# Editing a helical minibinder against VirK

A tryptophan closes the target sequence used here, from the VirK protein of Bradyrhizobium. Its broad indole ring belonged to a binding site of strands and loops that mixed nonpolar side chains with charged ones.

Target sequence: MKLILDMTHCTNAEGGKPASATQAGLVINAFRVTSQSGISFANAHQTVDSSGHAVTEYIRHSLSREGKLTVRASKLVVGTTELANQGEFICEVPDGAKFIW

Starting minibinder, 93 residues: NRLAAAAKMGGSEEGRDQRDVAQFFRALFDLFDDVEEAKANGDDRAVRRAVRRYRRRVRKILRRRRKAHGANSPDVLDIKAFMKRLIPFVLAQ

Predicted complex (target, then binder):
Amino acid sequence: MKLILDMTHCTNAEGGKPASATQAGLVINAFRVTSQSGISFANAHQTVDSSGHAVTEYIRHSLSREGKLTVRASKLVVGTTELANQGEFICEVPDGAKFIW
Amino acid sequence: NRLAAAAKMGGSEEGRDQRDVAQFFRALFDLFDDVEEAKANGDDRAVRRAVRRYRRRVRKILRRRRKAHGANSPDVLDIKAFMKRLIPFVLAQ
Repeated sequence: MKLILDMTHCTNAEGGKPASATQAGLVINAFRVTSQSGISFANAHQTVDSSGHAVTEYIRHSLSREGKLTVRASKLVVGTTELANQGEFICEVPDGAKFIW
Repeated sequence: NRLAAAAKMGGSEEGRDQRDVAQFFRALFDLFDDVEEAKANGDDRAVRRAVRRYRRRVRKILRRRRKAHGANSPDVLDIKAFMKRLIPFVLAQ
């Protein structure tokens, strides 16, 4: 299953629009279900930030029963232990978040 | 409730895909709600009933996906693999 995000239809946790217009795709290989947090899935990938540092990006997703996808991003500079919060966004099905088989 | 609205979509291939995805997630939410209630009541038979209801709902989705994309399509294979892992996990709790 694949998730497609349209960040132009997502809001940050404070209700404002994201600063960039980005469309992203994600392959979902596995997900967890809890009665309290909904359907959760995550990915981690290694990339290079704007400063040229090697980082691991952790992106956690939680789908609620109401059709709200909460997206939380964190990064870790490779070789360090400091996990930096990169933001939290709310994307609603289907406009900000689409699931495709 | 946007997930409930998405579960009623149709009229196009994209609309039918979003309907089937939404119904898949709703079936999964309902399964875990039913299982949580069954465990709170100490009712093992209710767990088995919840699993049967879930399987029926997912089989309807599988029939539509098979008809649309074929028995070996990624969506059909993913749903079958997910059920194969999920059902034993739920019954073992």

All structures and binding outcomes here were predicted by computer, and none came from an experiment.

In the starting model, the binder's second helix lay across the site, presenting Val21, Phe24, Phe25, Leu28, Phe29 and Phe32. Helix 1 met the target loop around Arg65 and Glu66, while helix 4 reached the target's Phe31 and that terminal tryptophan, Trp101. Each new design was built from the best one so far, called the working design, and compared with it.

## Leu86 to Asp

Changing binder Leu86 to Asp sent computed binding up by a large margin. The leucine, on helix 4, had made no lasting contact with the target, and the aspartate only grazed target Phe31. Elsewhere, binder Phe25 took over from Leu28 against that same ring, and binder Phe32 reached target Thr34 and Ser35. Helix 2 may have settled more favorably, but the aspartate's own contact did not explain so large a gain. This became the working design.

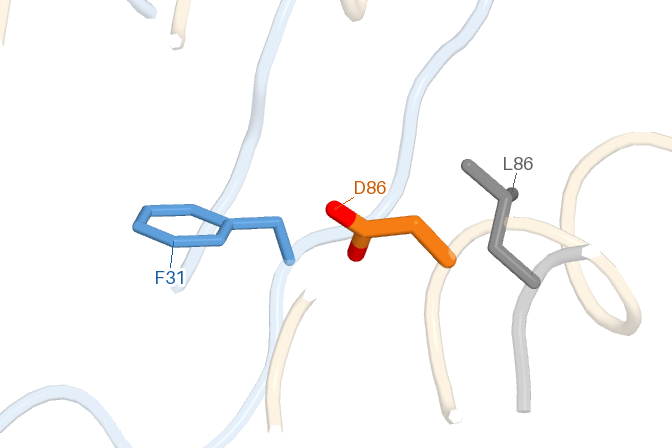
Leu86 to Asp beside target Phe31, with the old side chain in gray, the new one in orange and the target in blue. Each close-up shows one of several predicted models, with close polar atoms joined by dashes; a bond that most other predictions lack is treated as absent in the text.

## Leu3 to Ile and Phe25 to Val

With binder Leu3 changed to Ile and Phe25 to Val, computed binding went down sharply. On helix 2, Phe25 had nestled among target Met1, Phe31, Ile39, Leu63 and Phe99, whereas the short valine only brushed Ile39 and Leu63. On helix 1, position 3 shifted from target Arg65 to Gly67. An underfilled hydrophobic pocket seemed the likelier cause, although the paired edits could not be separated. Neither was kept.

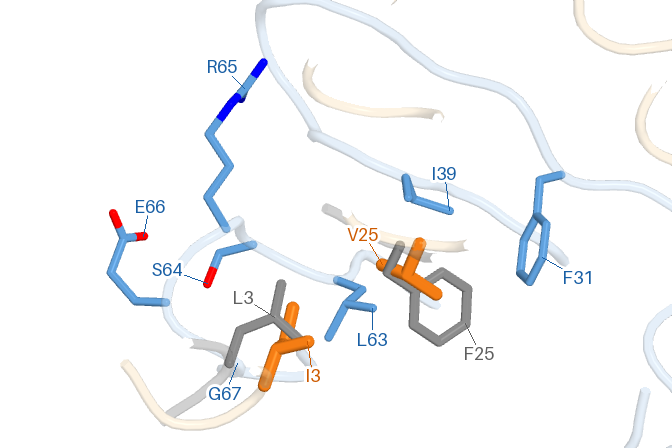
Phe25 to Val and Leu3 to Ile, with target residues including Phe31, Ile39, Leu63, Arg65 and Gly67.

## Arg45 to Ala and Ile79 to Leu

The binder edits Arg45 to Ala and Ile79 to Leu left computed binding about level. Position 45, on helix 3, had no stable target contact in either form, and leucine at 79 rested on target Trp101 as isoleucine had. That tryptophan gained contact with binder Asp17 and lost it with binder Phe24, possibly an even trade. The working design stayed as it was.

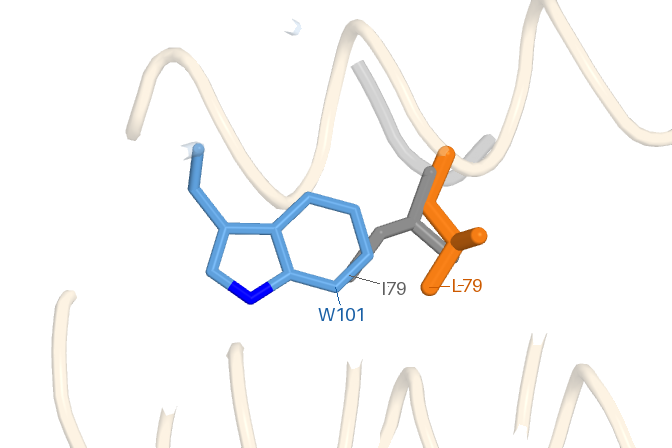
Ile79 to Leu next to target Trp101.

## Phe25 to Pro

Computed binding fell steeply when binder Phe25 was changed to Pro. The binder could no longer be placed reliably on the target, so no new contacts could be read. Proline lacks both the ring that had filled the pocket and the backbone amide hydrogen that a helix uses, so the edit probably damaged packing and helix 2 together. It was set aside.

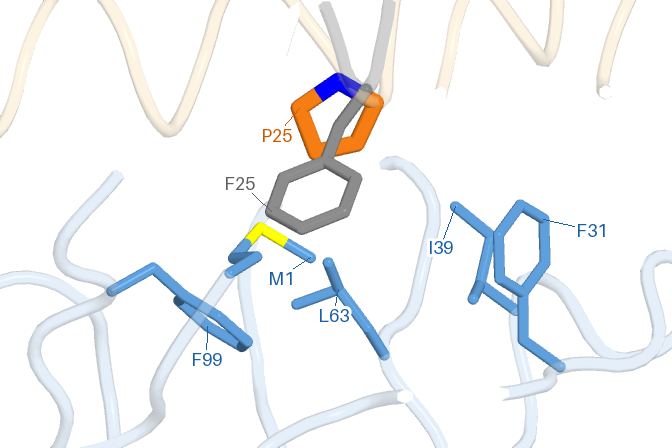
Phe25 to Pro, shown with target Met1, Phe31, Ile39, Leu63 and Phe99.

## Arg2 to Tyr and Phe82 to Trp

Pairing Arg2 to Tyr with Phe82 to Trp in the binder brought computed binding down. Arg2 had formed salt bridges with target Glu92 and Asp95, which the neutral tyrosine gave up while lying against target Gly67, Val93 and Phe99. The backbone hydrogen bond to target Glu66 passed to binder Asn1. On helix 4, tryptophan retained target Met1, Ile28 and Phe31 but lost Asn29 and Ala30. Either lost charge pairing or a poorer ring fit could have been responsible, and both edits were dropped.

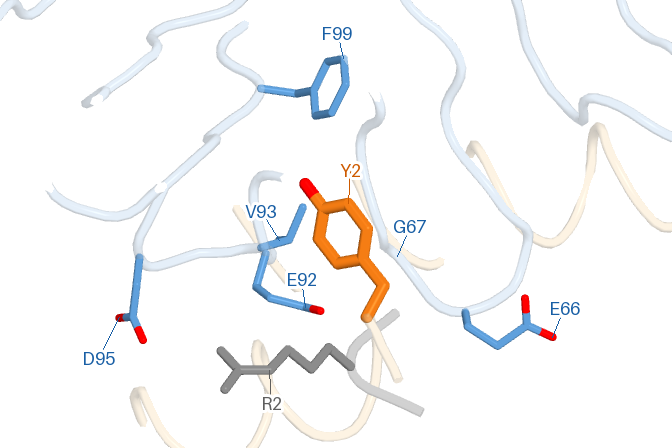
Arg2 to Tyr among target Glu66, Gly67, Glu92, Val93, Asp95 and Phe99.

## Glu14 to Asp

Shortening binder Glu14 to Asp made little difference to computed binding. Both acids formed a salt bridge from helix 2 to target Lys98, whose flexible side chain presumably absorbed the change in reach. The working design retained Glu14.

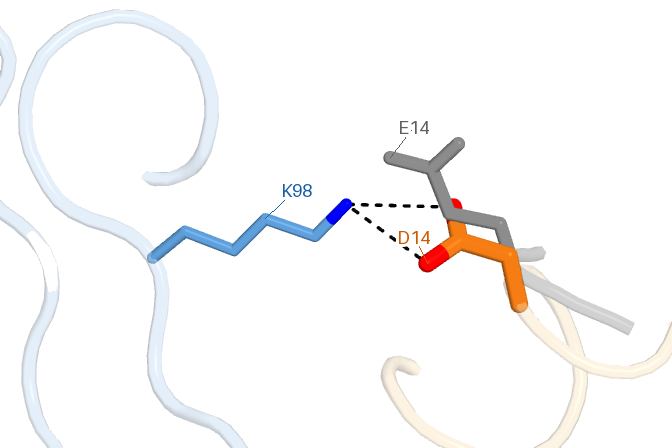
Glu14 to Asp alongside target Lys98.

## Val21 to Tyr

Binder Val21 to Tyr lowered computed binding. Valine had sat against target Phe99 and Trp101, and tyrosine added target Met1 and Ile100, plus a hydrogen bond to Trp101. However, binder Phe24 came away from Trp101, and binder Phe82 from target Asn29. The larger ring may have made its contacts at its neighbors' expense, and valine stayed.

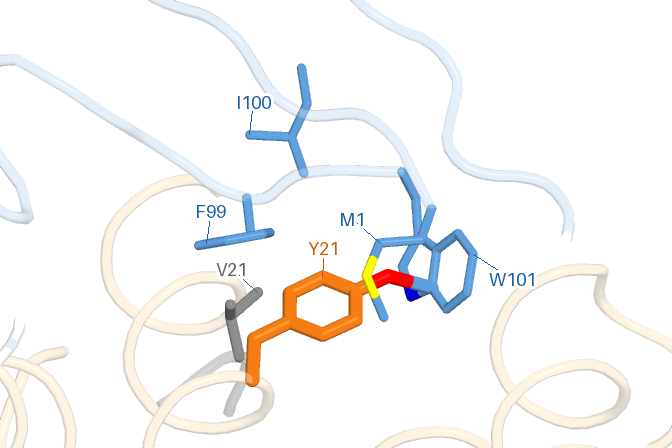
Val21 to Tyr with target Met1, Phe99, Ile100 and Trp101.

## Ile79 to Val

Computed binding held roughly steady on trimming binder Ile79 to Val. The smaller side chain still reached target Trp101 from helix 4. Together with the earlier leucine, this suggested that the indole accepted several aliphatic shapes here. Ile79 remained in the working design.

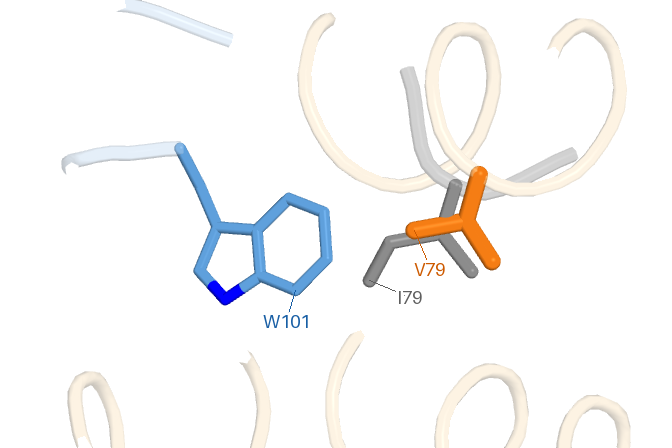
Ile79 to Val beside target Trp101.

## Phe29 to Leu

A large drop in computed binding followed binder Phe29 to Leu. The ring had covered target Gly38, Ile39, Ser64 and Arg65, and leucine lost Ser64. Binder Asn1 also let go of target Arg65 and Glu66. New links to Arg65, a hydrogen bond from the leucine's backbone and a salt bridge from binder Asp30, did not compensate. A flat ring probably suited the surface around the glycine better than a branched chain, and Phe29 was retained.

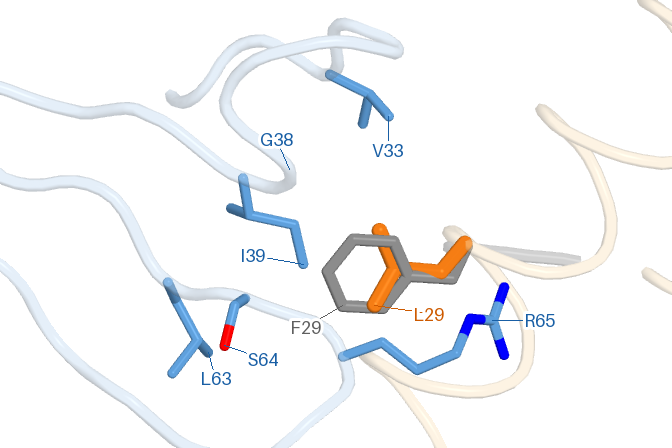
Phe29 to Leu amid target Val33, Gly38, Ile39, Leu63, Ser64 and Arg65.

## Phe32 to Gln

After binder Phe32 was changed to Gln, computed binding was essentially unchanged. Glutamine stayed against target Val33 and Thr34 but left Ser35, which gained a hydrogen bond from binder Glu36. Farther along helix 2, Gln18 lost its bond to the backbone of target Phe99. The partly polar patch around position 32 apparently did not require an aromatic ring. The edit was not carried forward.

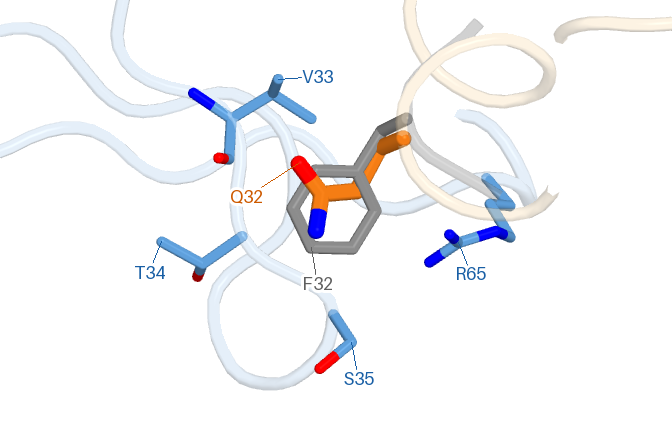
Phe32 to Gln with target Val33, Thr34, Ser35 and Arg65.

## Phe24 to Arg and Gln93 to Lys

Together, binder Phe24 to Arg and Gln93 to Lys drove computed binding far down. Phe24 had lain against target Phe31 and Trp101, while the binder's terminal Gln93 had only skimmed target Val33. The new design gave no trustworthy arrangement of the complex. Replacing a ring in an aromatic cluster with a charge was the more plausible cause, though it was not tested alone. Both edits were discarded.

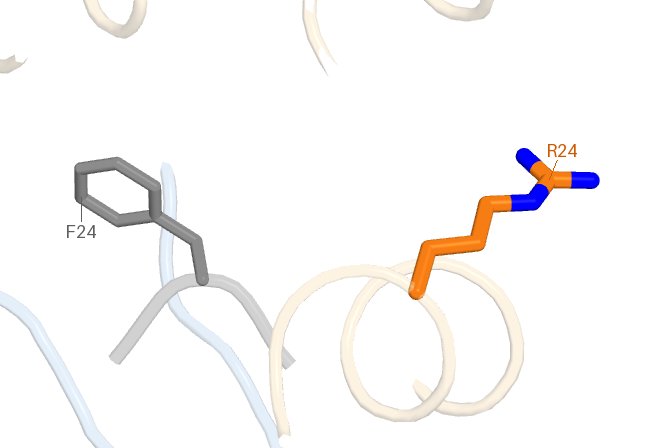
Phe24 to Arg, with the old binder laid onto the new pose and no target residue near enough to draw.

## Arg26 to Leu

Computed binding went up with binder Arg26 to Leu. The arginine had made no persistent target contact, and leucine touched target Arg65 only lightly. That target residue also gained a salt bridge from binder Asp30 and a hydrogen bond from the backbone of binder Phe29. Removing a nearby positive charge may have made helix 2 more welcoming to it, this time with the ring at position 29 intact. Leu26 joined Asp86 in the working design.

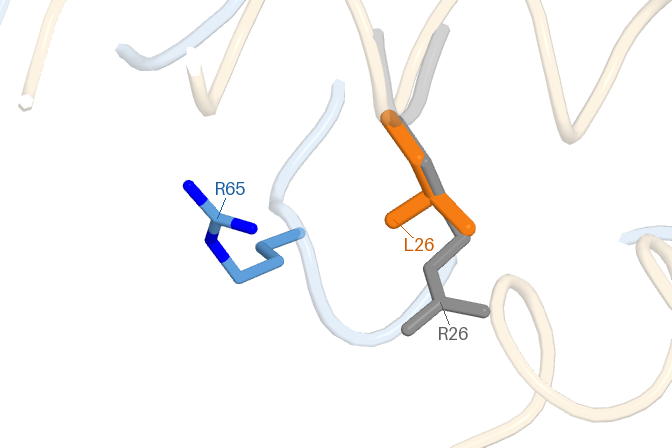
Arg26 to Leu near target Arg65.

## Phe89 to Gln

Binder Phe89 to Gln raised computed binding. Both side chains leaned on target Arg32 from helix 4, so that contact did not explain the difference. An amide can donate and accept hydrogen bonds, which may have suited this stretch of target better than a nonpolar ring. Gln89 was carried forward.

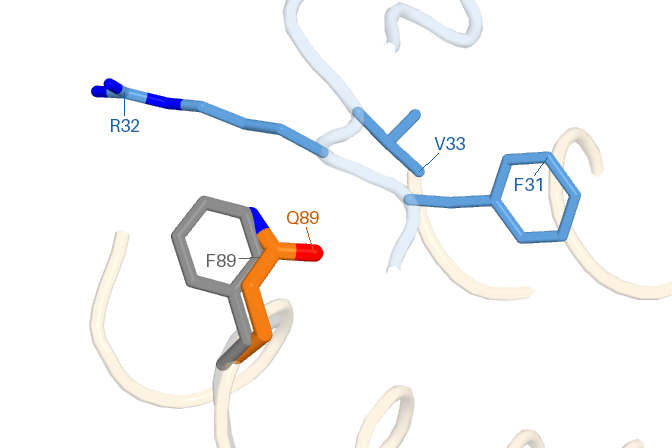
Phe89 to Gln beside target Phe31, Arg32 and Val33.

## Asp17 to Ser and Phe32 to Leu

When binder Asp17 to Ser was combined with Phe32 to Leu, computed binding rose. Aspartate had hardly reached target Trp101, whereas serine formed a hydrogen bond to its backbone. Leucine preserved the contacts with target Val33, Thr34 and Ser35. Binder Val21 additionally met target Met1 and Ile100, and binder Glu14 settled against target Lys98, although binder Arg2 lost its polar links to target Val93 and Asp95. Helix 2 may have fitted the target's end more closely, but neither edit could take sole credit. Both entered the working design.

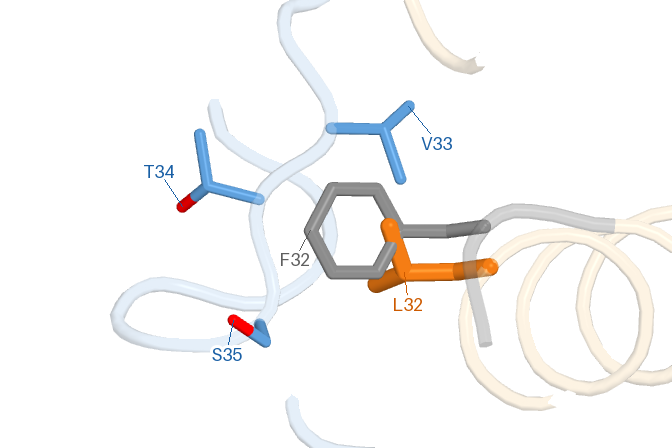
Phe32 to Leu against target Val33, Thr34 and Ser35.

## Val21 to Phe and Leu32 to Met

Computed binding went down for the binder carrying Val21 to Phe and Leu32 to Met. Phenylalanine reached the same target residues as valine, while binder Phe24 lost target Met1 and Trp101, echoing the tyrosine design. Methionine kept target Val33 but exchanged Thr34 and Ser35 for Gly38. Crowding at position 21 would fit both aromatic variants, though the methionine may have contributed. Neither edit was adopted.

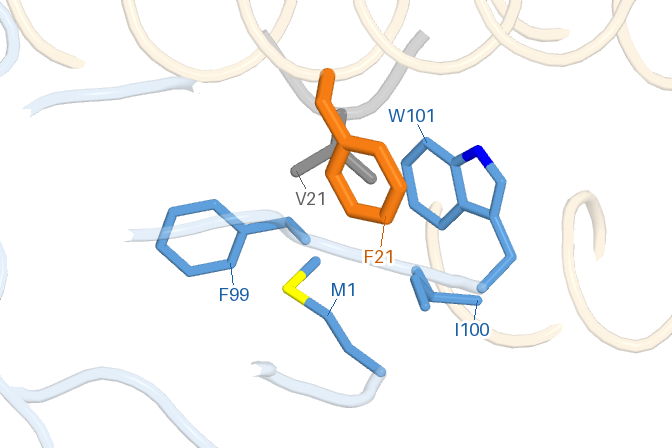
Val21 to Phe among target Met1, Phe99, Ile100 and Trp101.

## Glu14 to Arg

Reversing a charge with binder Glu14 to Arg left computed binding about where it was. The salt bridge to target Lys98 disappeared, and arginine made only glancing contact with target Ile4 and Ile100. Binder Glu36 also lost its hydrogen bond to target Ser35. Since both aspartate and arginine were tolerated, the bridge probably contributed little. Glu14 stayed.

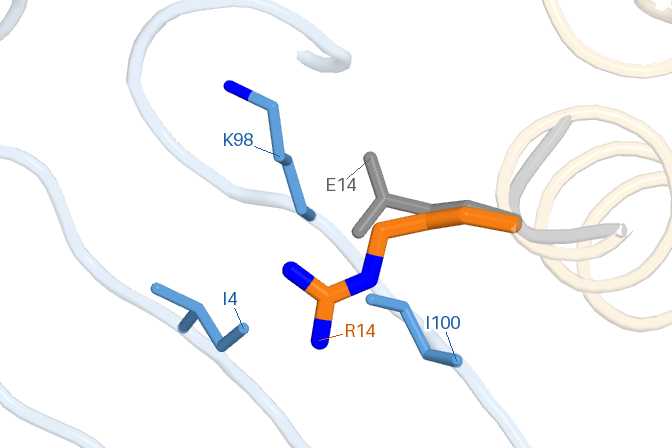
Glu14 to Arg with target Ile4, Lys98 and Ile100.

## The resulting design and what the predictions favor

The best design overall carried Asp17 to Ser, Arg26 to Leu, Phe32 to Leu, Leu86 to Asp and Phe89 to Gln. Its computed binding was far above that of the start, and its interface was predicted with confidence.

Final sequence: NRLAAAAKMGGSEEGRSQRDVAQFFLALFDLLDDVEEAKANGDDRAVRRAVRRYRRRVRKILRRRRKAHGANSPDVLDIKAFMKRDIPQVLAQ

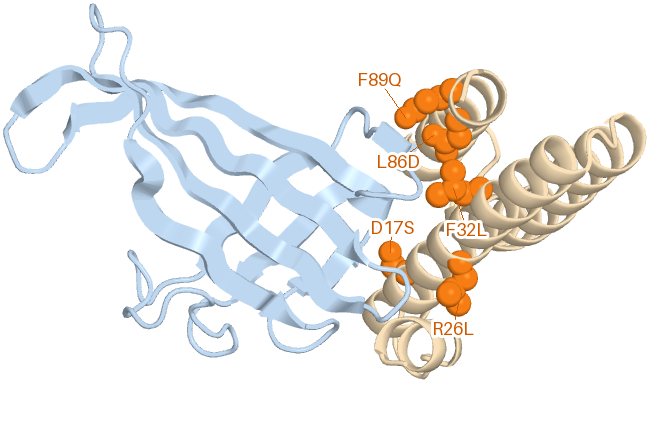
The whole final complex, with the target in pale blue, the binder in pale orange and side chains that differ from the start as orange spheres.

The predictions favored an aromatic center on binder helix 2: Phe25 in the pocket around target Ile39, Leu63 and Phe99, Phe29 over target Gly38 and Ser64, and probably Phe24 against target Phe31 and Trp101. Beside these, they preferred a compact valine at binder position 21. Binder position 79 accepted isoleucine, leucine or valine, and position 32 did without a ring, faring best as leucine paired with Ser17.

Around that center, the models favored neutral Leu26 on the binder, with its Asp30 and Asp33 pairing with target Arg65. On helix 4 they preferred polar Asp86 and Gln89, the latter hydrogen bonded to the backbone of target Phe31 and Val33 in the final complex. Binder Arg2, facing target Glu92, and binder Phe82, on the loop around target Phe31, did better than their joint replacements, while charge at binder position 14 mattered little. For predicted binding, the things to avoid were smaller side chains, proline or charge in place of the central rings, bulky aromatics at position 21, and a positive residue at position 26 near the target's Arg65.